The starting design is a 93-residue minibinder that rests two helices and the loop between them against its target, a helix-hairpin-helix domain-containing protein from an Acidobacteriota bacterium.

Target sequence: MLGCSEQKEAQQVLPTQNQVQVAENSININTASAAEFEKLPNIGAKTAQNIVEYREKYGKFRKPEHLLLVRRISDKRFREIRSLIKVE

Starting binder sequence: LSARLLRRILAYARRHPRLFRLILYEAYEIALDEDYYEDDDEFEFNANEIKNDDDKEFYIFRMVVHQIRRLARRLPRREFRRIMRFGDRLAAQ

In silico complex, binder last:
Amino acid sequence: MLGCSEQKEAQQVLPTQNQVQVAENSININTASAAEFEKLPNIGAKTAQNIVEYREKYGKFRKPEHLLLVRRISDKRFREIRSLIKVE
Amino acid sequence: LSARLLRRILAYARRHPRLFRLILYEAYEIALDEDYYEDDDEFEFNANEIKNDDDKEFYIFRMVVHQIRRLARRLPRREFRRIMRFGDRLAAQ
């Protein structure tokens, strides 16, 4: 029987049904901290805080695309990070 | 705002009424934000990159967000609030 860590690794390498190819180490926008968001390209502390505050105000994102609704996340920034984020 | 584009926005709103309402309300809040720190709101659309229905739906979502944000900044606030009330009715169905 595969252990928990091994099972997660197997799930990460298996083909997914996602229509967007997402990086192996993508960030879950519903659980990530502001510090984790700051690791994304062109995402600074203020934008990272806006994501966390939006999530706290409106609840969890249902789709990664809803990140576009956050202040300071323009269409350009979203396009740059789309493959680096996920929703679980 | 062309008639063709408007029809696409309205079709999207009917498919996703609660999301459309949220788009309206967030666009209104952004339009009221006096803190200017946005770099560039460049929007790109290339039909040749649409390979499946998910790609199409995503591009439509991006287009709707972009156009509604522009509308929120360009219309008198009273007029945009009328659109928000329409969004309220649509989401209540």

Every structure and outcome here comes from computer prediction, and none has been confirmed by experiment.

On the binder's second helix, L22 and I23 lean on target L69, E26 meets target Y54 and Y58, and I30 touches target R71. The binder's loop runs past target D75 and R79. Its third helix sets F58 and F61 around target E65, while R62 forms a salt bridge with target D75. Each variant is built on the current lead and compared with it, beginning with this design.

Q: Binder Y37 sits in the loop and has no lasting contact with the target. What comes of swapping Y to D at position 37?

A: Predicted affinity is about the same, so the starting design remains the current lead. D37 forms a salt bridge with target R77, and binder E42 trades a backbone hydrogen bond to target R79 for a salt bridge with target K76. Such ion pairs may be worth little when they must compete with water.

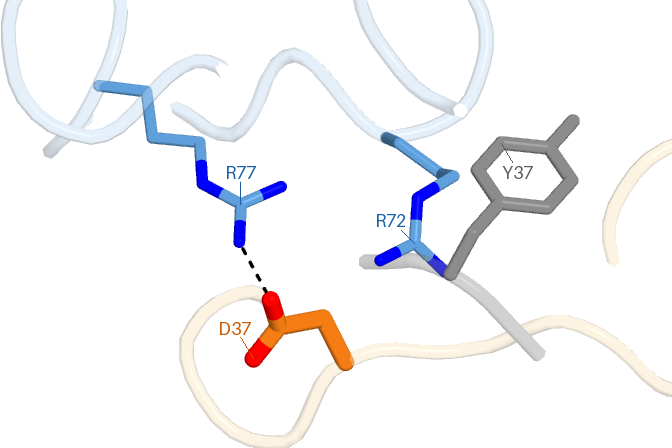
Y to D at position 37 near target R72 and R77, with the old binder laid onto the new pose, the old side chain gray, the new one orange and target residues blue. These views use one predicted model apiece and draw its polar contacts as dashes; the text follows the consensus of the predictions, so the two can differ.

Q: Binder E26, in the second helix, lies against target Y54 and Y58 and hydrogen bonds to the latter. What if E to P at position 26 joins Y to D at position 37?

A: The pair is predicted to boost binding, and this variant becomes the current lead. P26 still touches both tyrosines, while D37 has no consistent partner. The binder resettles, bringing its Y25 and E29 against target Y58 and letting E29 pair with target K57. Since the swap at 37 did little alone, the proline is the likelier cause, perhaps acting through the new placement.

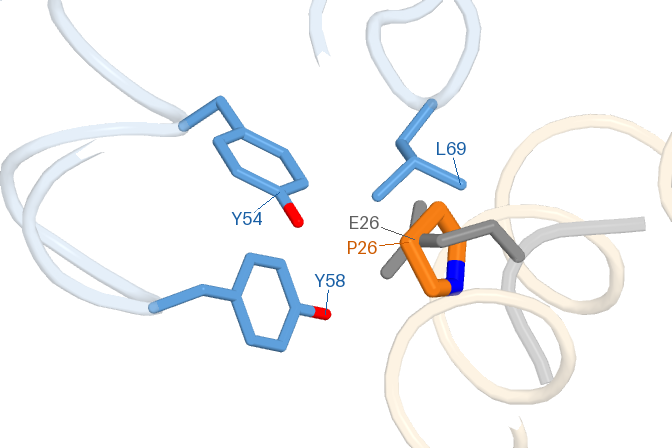
E to P at position 26, with target Y54, Y58 and L69.

Q: In the third helix, binder F58 rests against target E65, L68 and F78. How does F to E at position 58 fare?

A: Predicted affinity rises sharply, making this the current lead. E58 keeps contact with target E65 and F78 and adds a salt bridge to target R82. The binder moves again, restoring the loop contacts of its F43 with target D75 and its E44 with target R79. A polar tip that reaches R82 probably suits this charged patch better than an aromatic ring does, even with the negative E65 nearby.

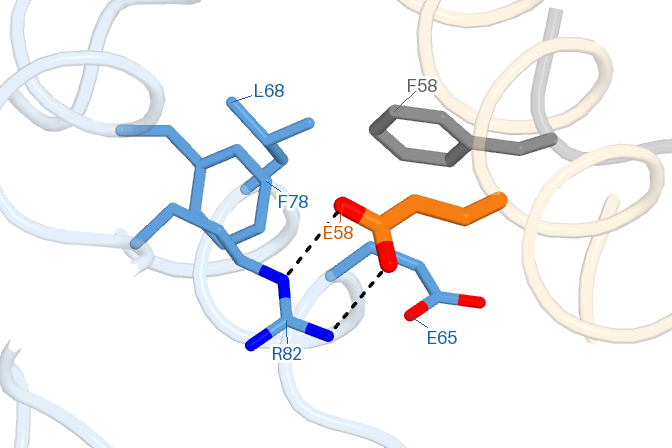
F to E at position 58, with target E65, L68, F78 and R82.

Q: Binder E38 is a loop residue without a regular partner on the target. What does E to D at position 38 do?

A: Predicted affinity holds level, and the current lead stays. D38 finds no partner either, so shortening this acid probably changes nothing at the interface.

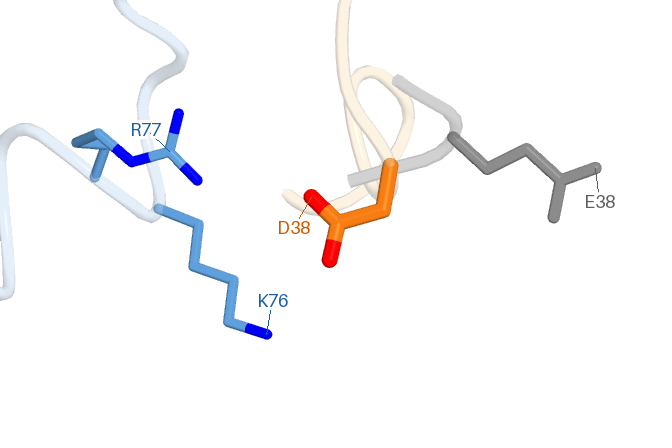
E to D at position 38 near target K76 and R77, with the old binder laid onto the new pose.

Q: Binder E58 touches target E65 and F78 and pairs with target R82. What happens with E to Q at position 58?

A: The variant is predicted to bind about as well, and is not kept. Q58 stays against target F78 and hydrogen bonds to both E65 and R82 on the target. Glutamine gives up the salt bridge but also sheds the repulsion from E65, which suggests that reach and polarity matter more here than charge.

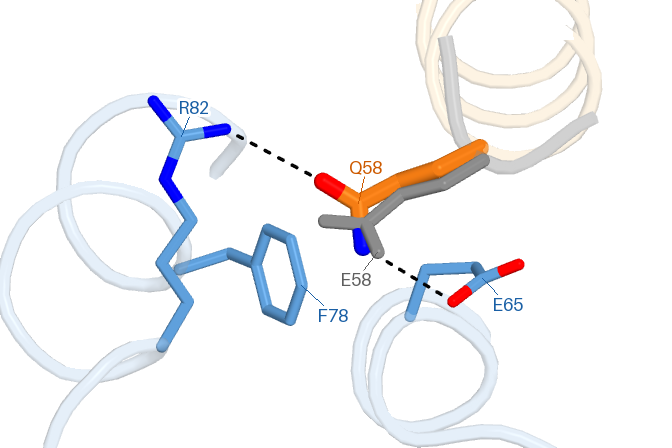
E to Q at position 58, with target E65, F78 and R82.

Q: Binder E42 grazes target D75, K76 and R79, while F61 in the third helix nestles against target E65, H66, L68 and L69. What about E to Y at position 42 together with F to L at position 61?

A: Predicted affinity falls, and the current lead is retained. Y42 only skims target D75 and K76, and L61 keeps just target E65. The smaller leucine plausibly leaves the ring's space underfilled, although the two swaps cannot be judged separately.

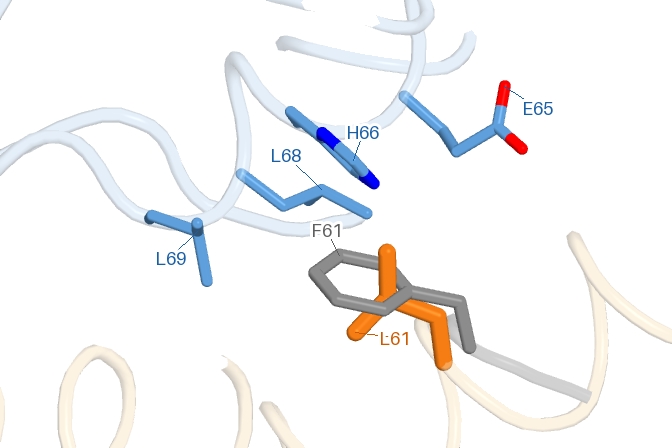
F to L at position 61, with target E65, H66, L68 and L69.

Q: Binder D40, in the loop, brushes target S74. What follows from D to E at position 40?

A: There is no real change in predicted affinity, so the swap is set aside. E40 makes a backbone hydrogen bond with target S74 and a salt bridge with target R77. As with the swap at 37, a new link to R77 seems to count for little.

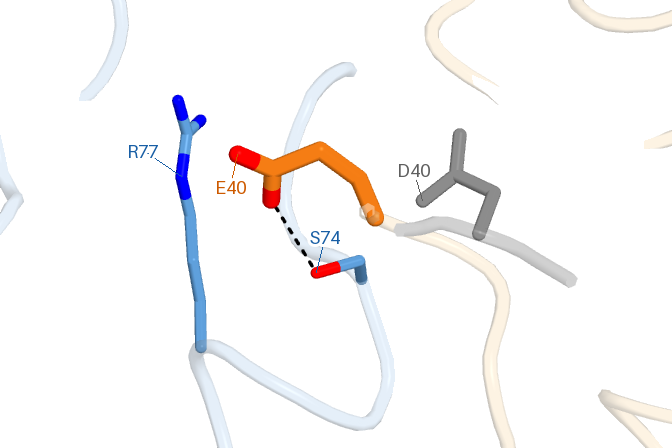
D to E at position 40, with target S74 and R77.

Q: Binder R62, in the third helix, lies along target L68, F78 and R79 and forms a salt bridge with target D75. What is the effect of R to N at position 62?

A: This is predicted to diminish binding greatly, and the current lead stands. N62 touches target L68 and hydrogen bonds to target D75, but no longer reaches F78 or R79. The binder changes position, and its E44 loses target R79. Short, neutral asparagine probably cannot replace a side chain that offers both a long packing surface and a positive tip.

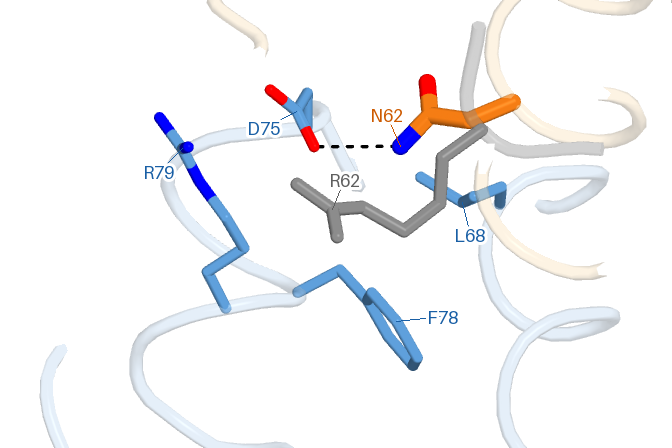
R to N at position 62, with target L68, D75, F78 and R79.

Q: In the current lead, binder D37 makes no persistent contact. What about D to N at position 37?

A: Predicted affinity stays roughly where it was, and D37 is kept. N37 is just as detached from the target, so the charge here appears to matter little.

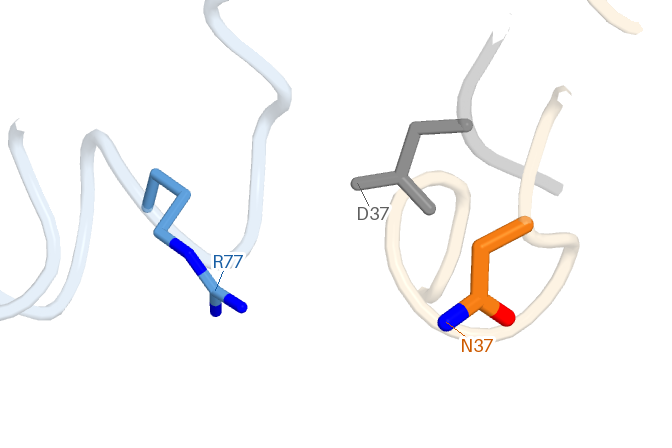
D to N at position 37, with target R77.

Q: Binder D37 is unpaired, and E42 lightly touches target D75, K76 and R79. How do D to E at position 37 and E to P at position 42 fare together?

A: The result is a near tie in predicted affinity, leaving the current lead in place. E37 engages nothing consistently, and P42 just brushes target R79. Both loop positions seem tolerant, probably because they lie at the fringe of the interface.

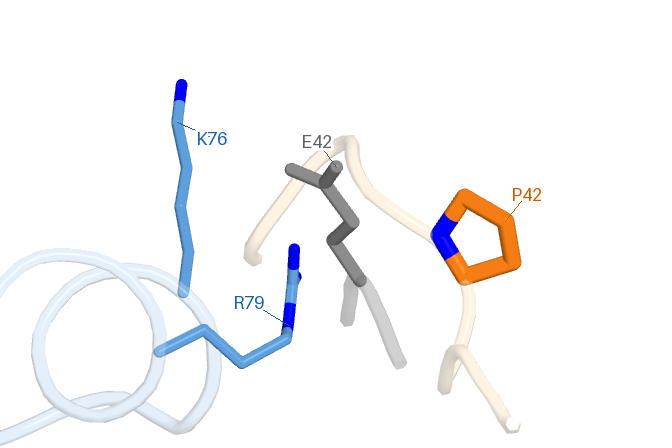
E to P at position 42, with target K76 and R79.

Q: Binder E58 stretches past target E65 and F78 to target R82. What comes of E to D at position 58?

A: The variant is predicted to bind worse, so E58 stays. D58 finds a salt bridge with target K63 but loses target F78 and R82, while remaining near the like charge of E65. Glutamine was tolerated and aspartate, one carbon shorter, is not, which points to length as the important property.

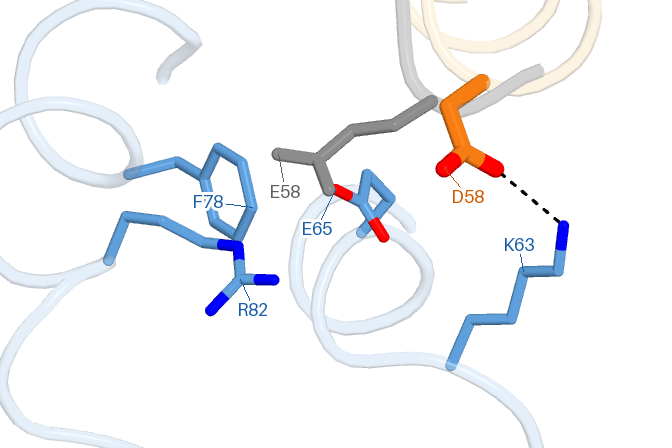
E to D at position 58, with target K63, E65, F78 and R82.

Q: Binder L19, in the second helix, touches target H66, and F61 contacts target E65, H66, L68 and L69. What happens with L to N at position 19 plus F to V at position 61?

A: Predicted affinity is much lower, and neither swap is carried forward. N19 loses its hold on the target, and V61 retains only target E65. Both swaps remove nonpolar surface around target H66, a likely cause of the drop, though their separate shares are unknown.

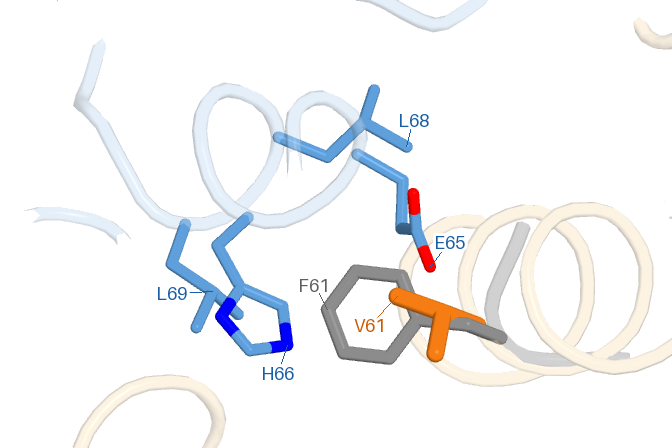
F to V at position 61, with target E65, H66, L68 and L69.

Q: Binder F43, in the loop, rests on target D75, and E57 in the third helix grazes target E65. What do F to W at position 43 and E to A at position 57 do?

A: Together they are predicted to diminish binding severely, and the current lead is unchanged. W43 hardly meets target D75, and A57 has no regular contact. The binder sits differently, with its E44 parting from target R79 and its V65 from target L68. The bulkier tryptophan may displace the loop, but the alanine could also contribute.

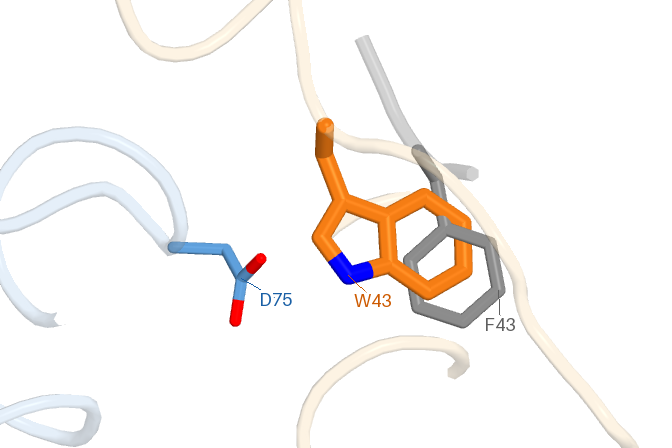
F to W at position 43 near target D75, with the old binder laid onto the new pose.

Q: Binder D35, in the loop, skims target R72, while R62 pairs with target D75 and lies against L68, F78 and R79. What about D to F at position 35 with R to F at position 62?

A: Predicted affinity falls steeply, so this variant is dropped. F35 makes a backbone hydrogen bond with target R71. F62 touches target E65, L68, D75 and F78 but cannot form a salt bridge, and as the binder moves, its E58 loses contact with target F78 and R82. Losing the arginine is a plausible cause, given the asparagine result, but the swap at 35 is not ruled out.

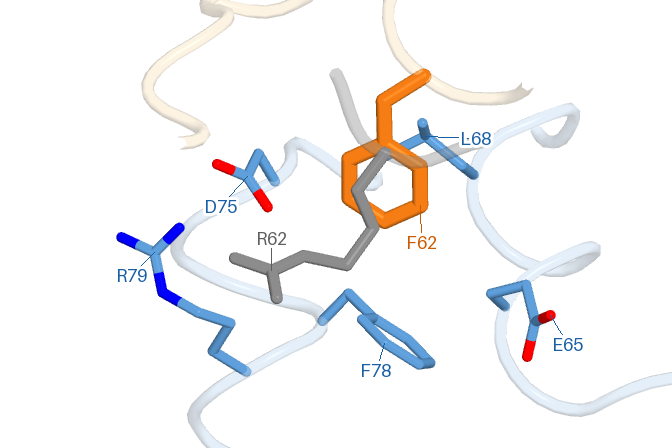
R to F at position 62, with target E65, L68, D75, F78 and R79.

Q: In the current lead's pose, binder P26 only grazes target L69. What is the effect of P to R at position 26?

A: Predicted affinity is higher, and this variant takes over as the current lead. R26 lies against target Y54, Y58 and L69, hydrogen bonding to Y58 and to the backbone of L69. Binder I30 also meets target R71. Arginine probably suits this spot because its long chain can rest on aromatic rings while its tip donates hydrogen bonds.

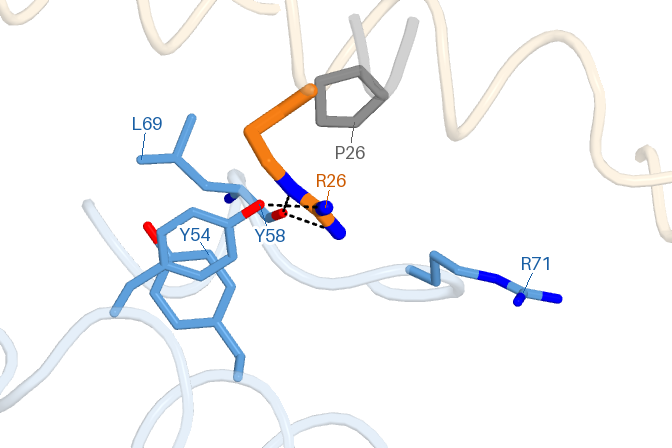
P to R at position 26, with target Y54, Y58, L69 and R71.

Q: Binder R26 engages target Y54, Y58 and L69, and R62 engages target L68, D75, F78 and R79. What if R to K at position 26 is combined with R to K at position 62?

A: This variant is predicted to bind far worse, so both arginines stay. K26 touches only target L69, without the hydrogen bonds. K62 keeps target L68, F78 and the salt bridge to D75, but loses R79. Charge alone appears insufficient, and arginine's broad, flat tip may be needed at one or both positions.

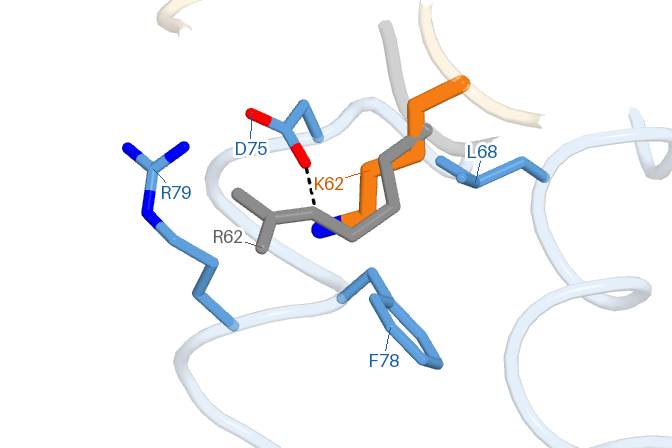
R to K at position 62, with target L68, D75, F78 and R79.

Q: Binder R62 runs along target L68, F78 and R79, with its charge paired to target D75. How does R to H at position 62 fare on its own?

A: Predicted affinity falls a long way, and the current lead holds. H62 still touches target L68 and F78, but a hydrogen bond replaces the salt bridge to D75. The binder's loop also loses its D37 link to target R77 and its D39 contact with target K76. Histidine is shorter and mostly neutral, so it probably lacks the combination of reach and charge that arginine supplies.

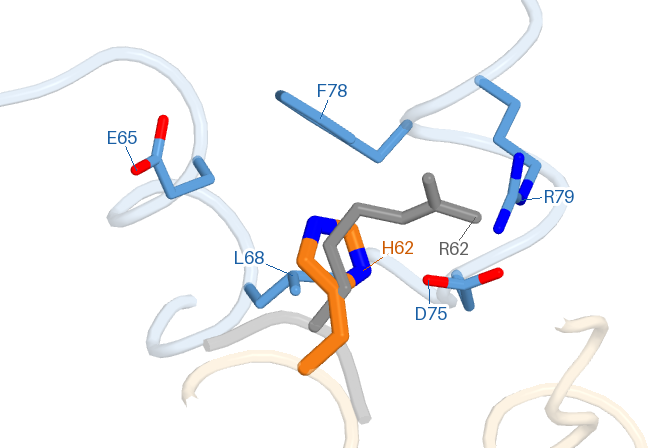
R to H at position 62, with target E65, L68, D75, F78 and R79.

The best design overall carries three swaps from the start: E to R at position 26 (by way of proline), Y to D at position 37, and F to E at position 58. It is predicted to bind far better than the starting design, and its modelled interface is a confident one.

Final binder sequence: LSARLLRRILAYARRHPRLFRLILYRAYEIALDEDYDEDDDEFEFNANEIKNDDDKEEYIFRMVVHQIRRLARRLPRREFRRIMRFGDRLAAQ

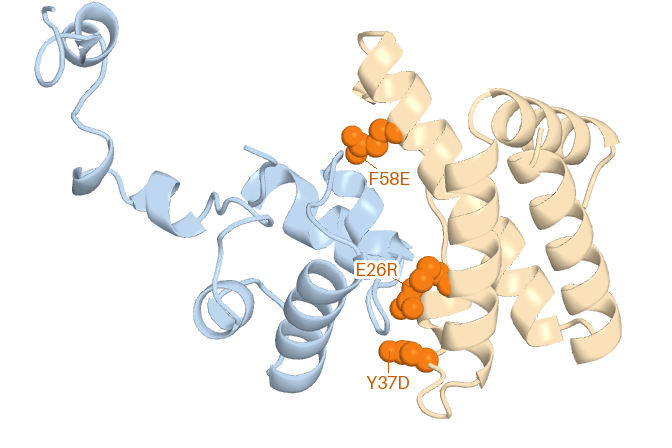
The whole final complex, with the target pale blue, the binder pale orange and the side chains that differ from the start shown as orange spheres.

For this target, the predictions favor long side chains that both pack and make polar contacts. Binder position 62 wants arginine, lying along target L68 and F78 and pairing with D75. Position 58 wants glutamate or glutamine, long enough to reach target F78 and R82. Position 26 does best with arginine against target Y54, Y58 and L69. The predictions also favor keeping binder F61 and L19 around target H66, and F43 beside target D75, though that evidence comes only from paired swaps.

They weigh against aspartate or phenylalanine at 58, smaller nonpolar residues at 61, and replacing R62, since every variant that did so has much lower predicted affinity. Binder loop positions 37, 38, 40 and 42 tolerate several substitutions, but adding a salt bridge to target R77 does not by itself raise predicted affinity.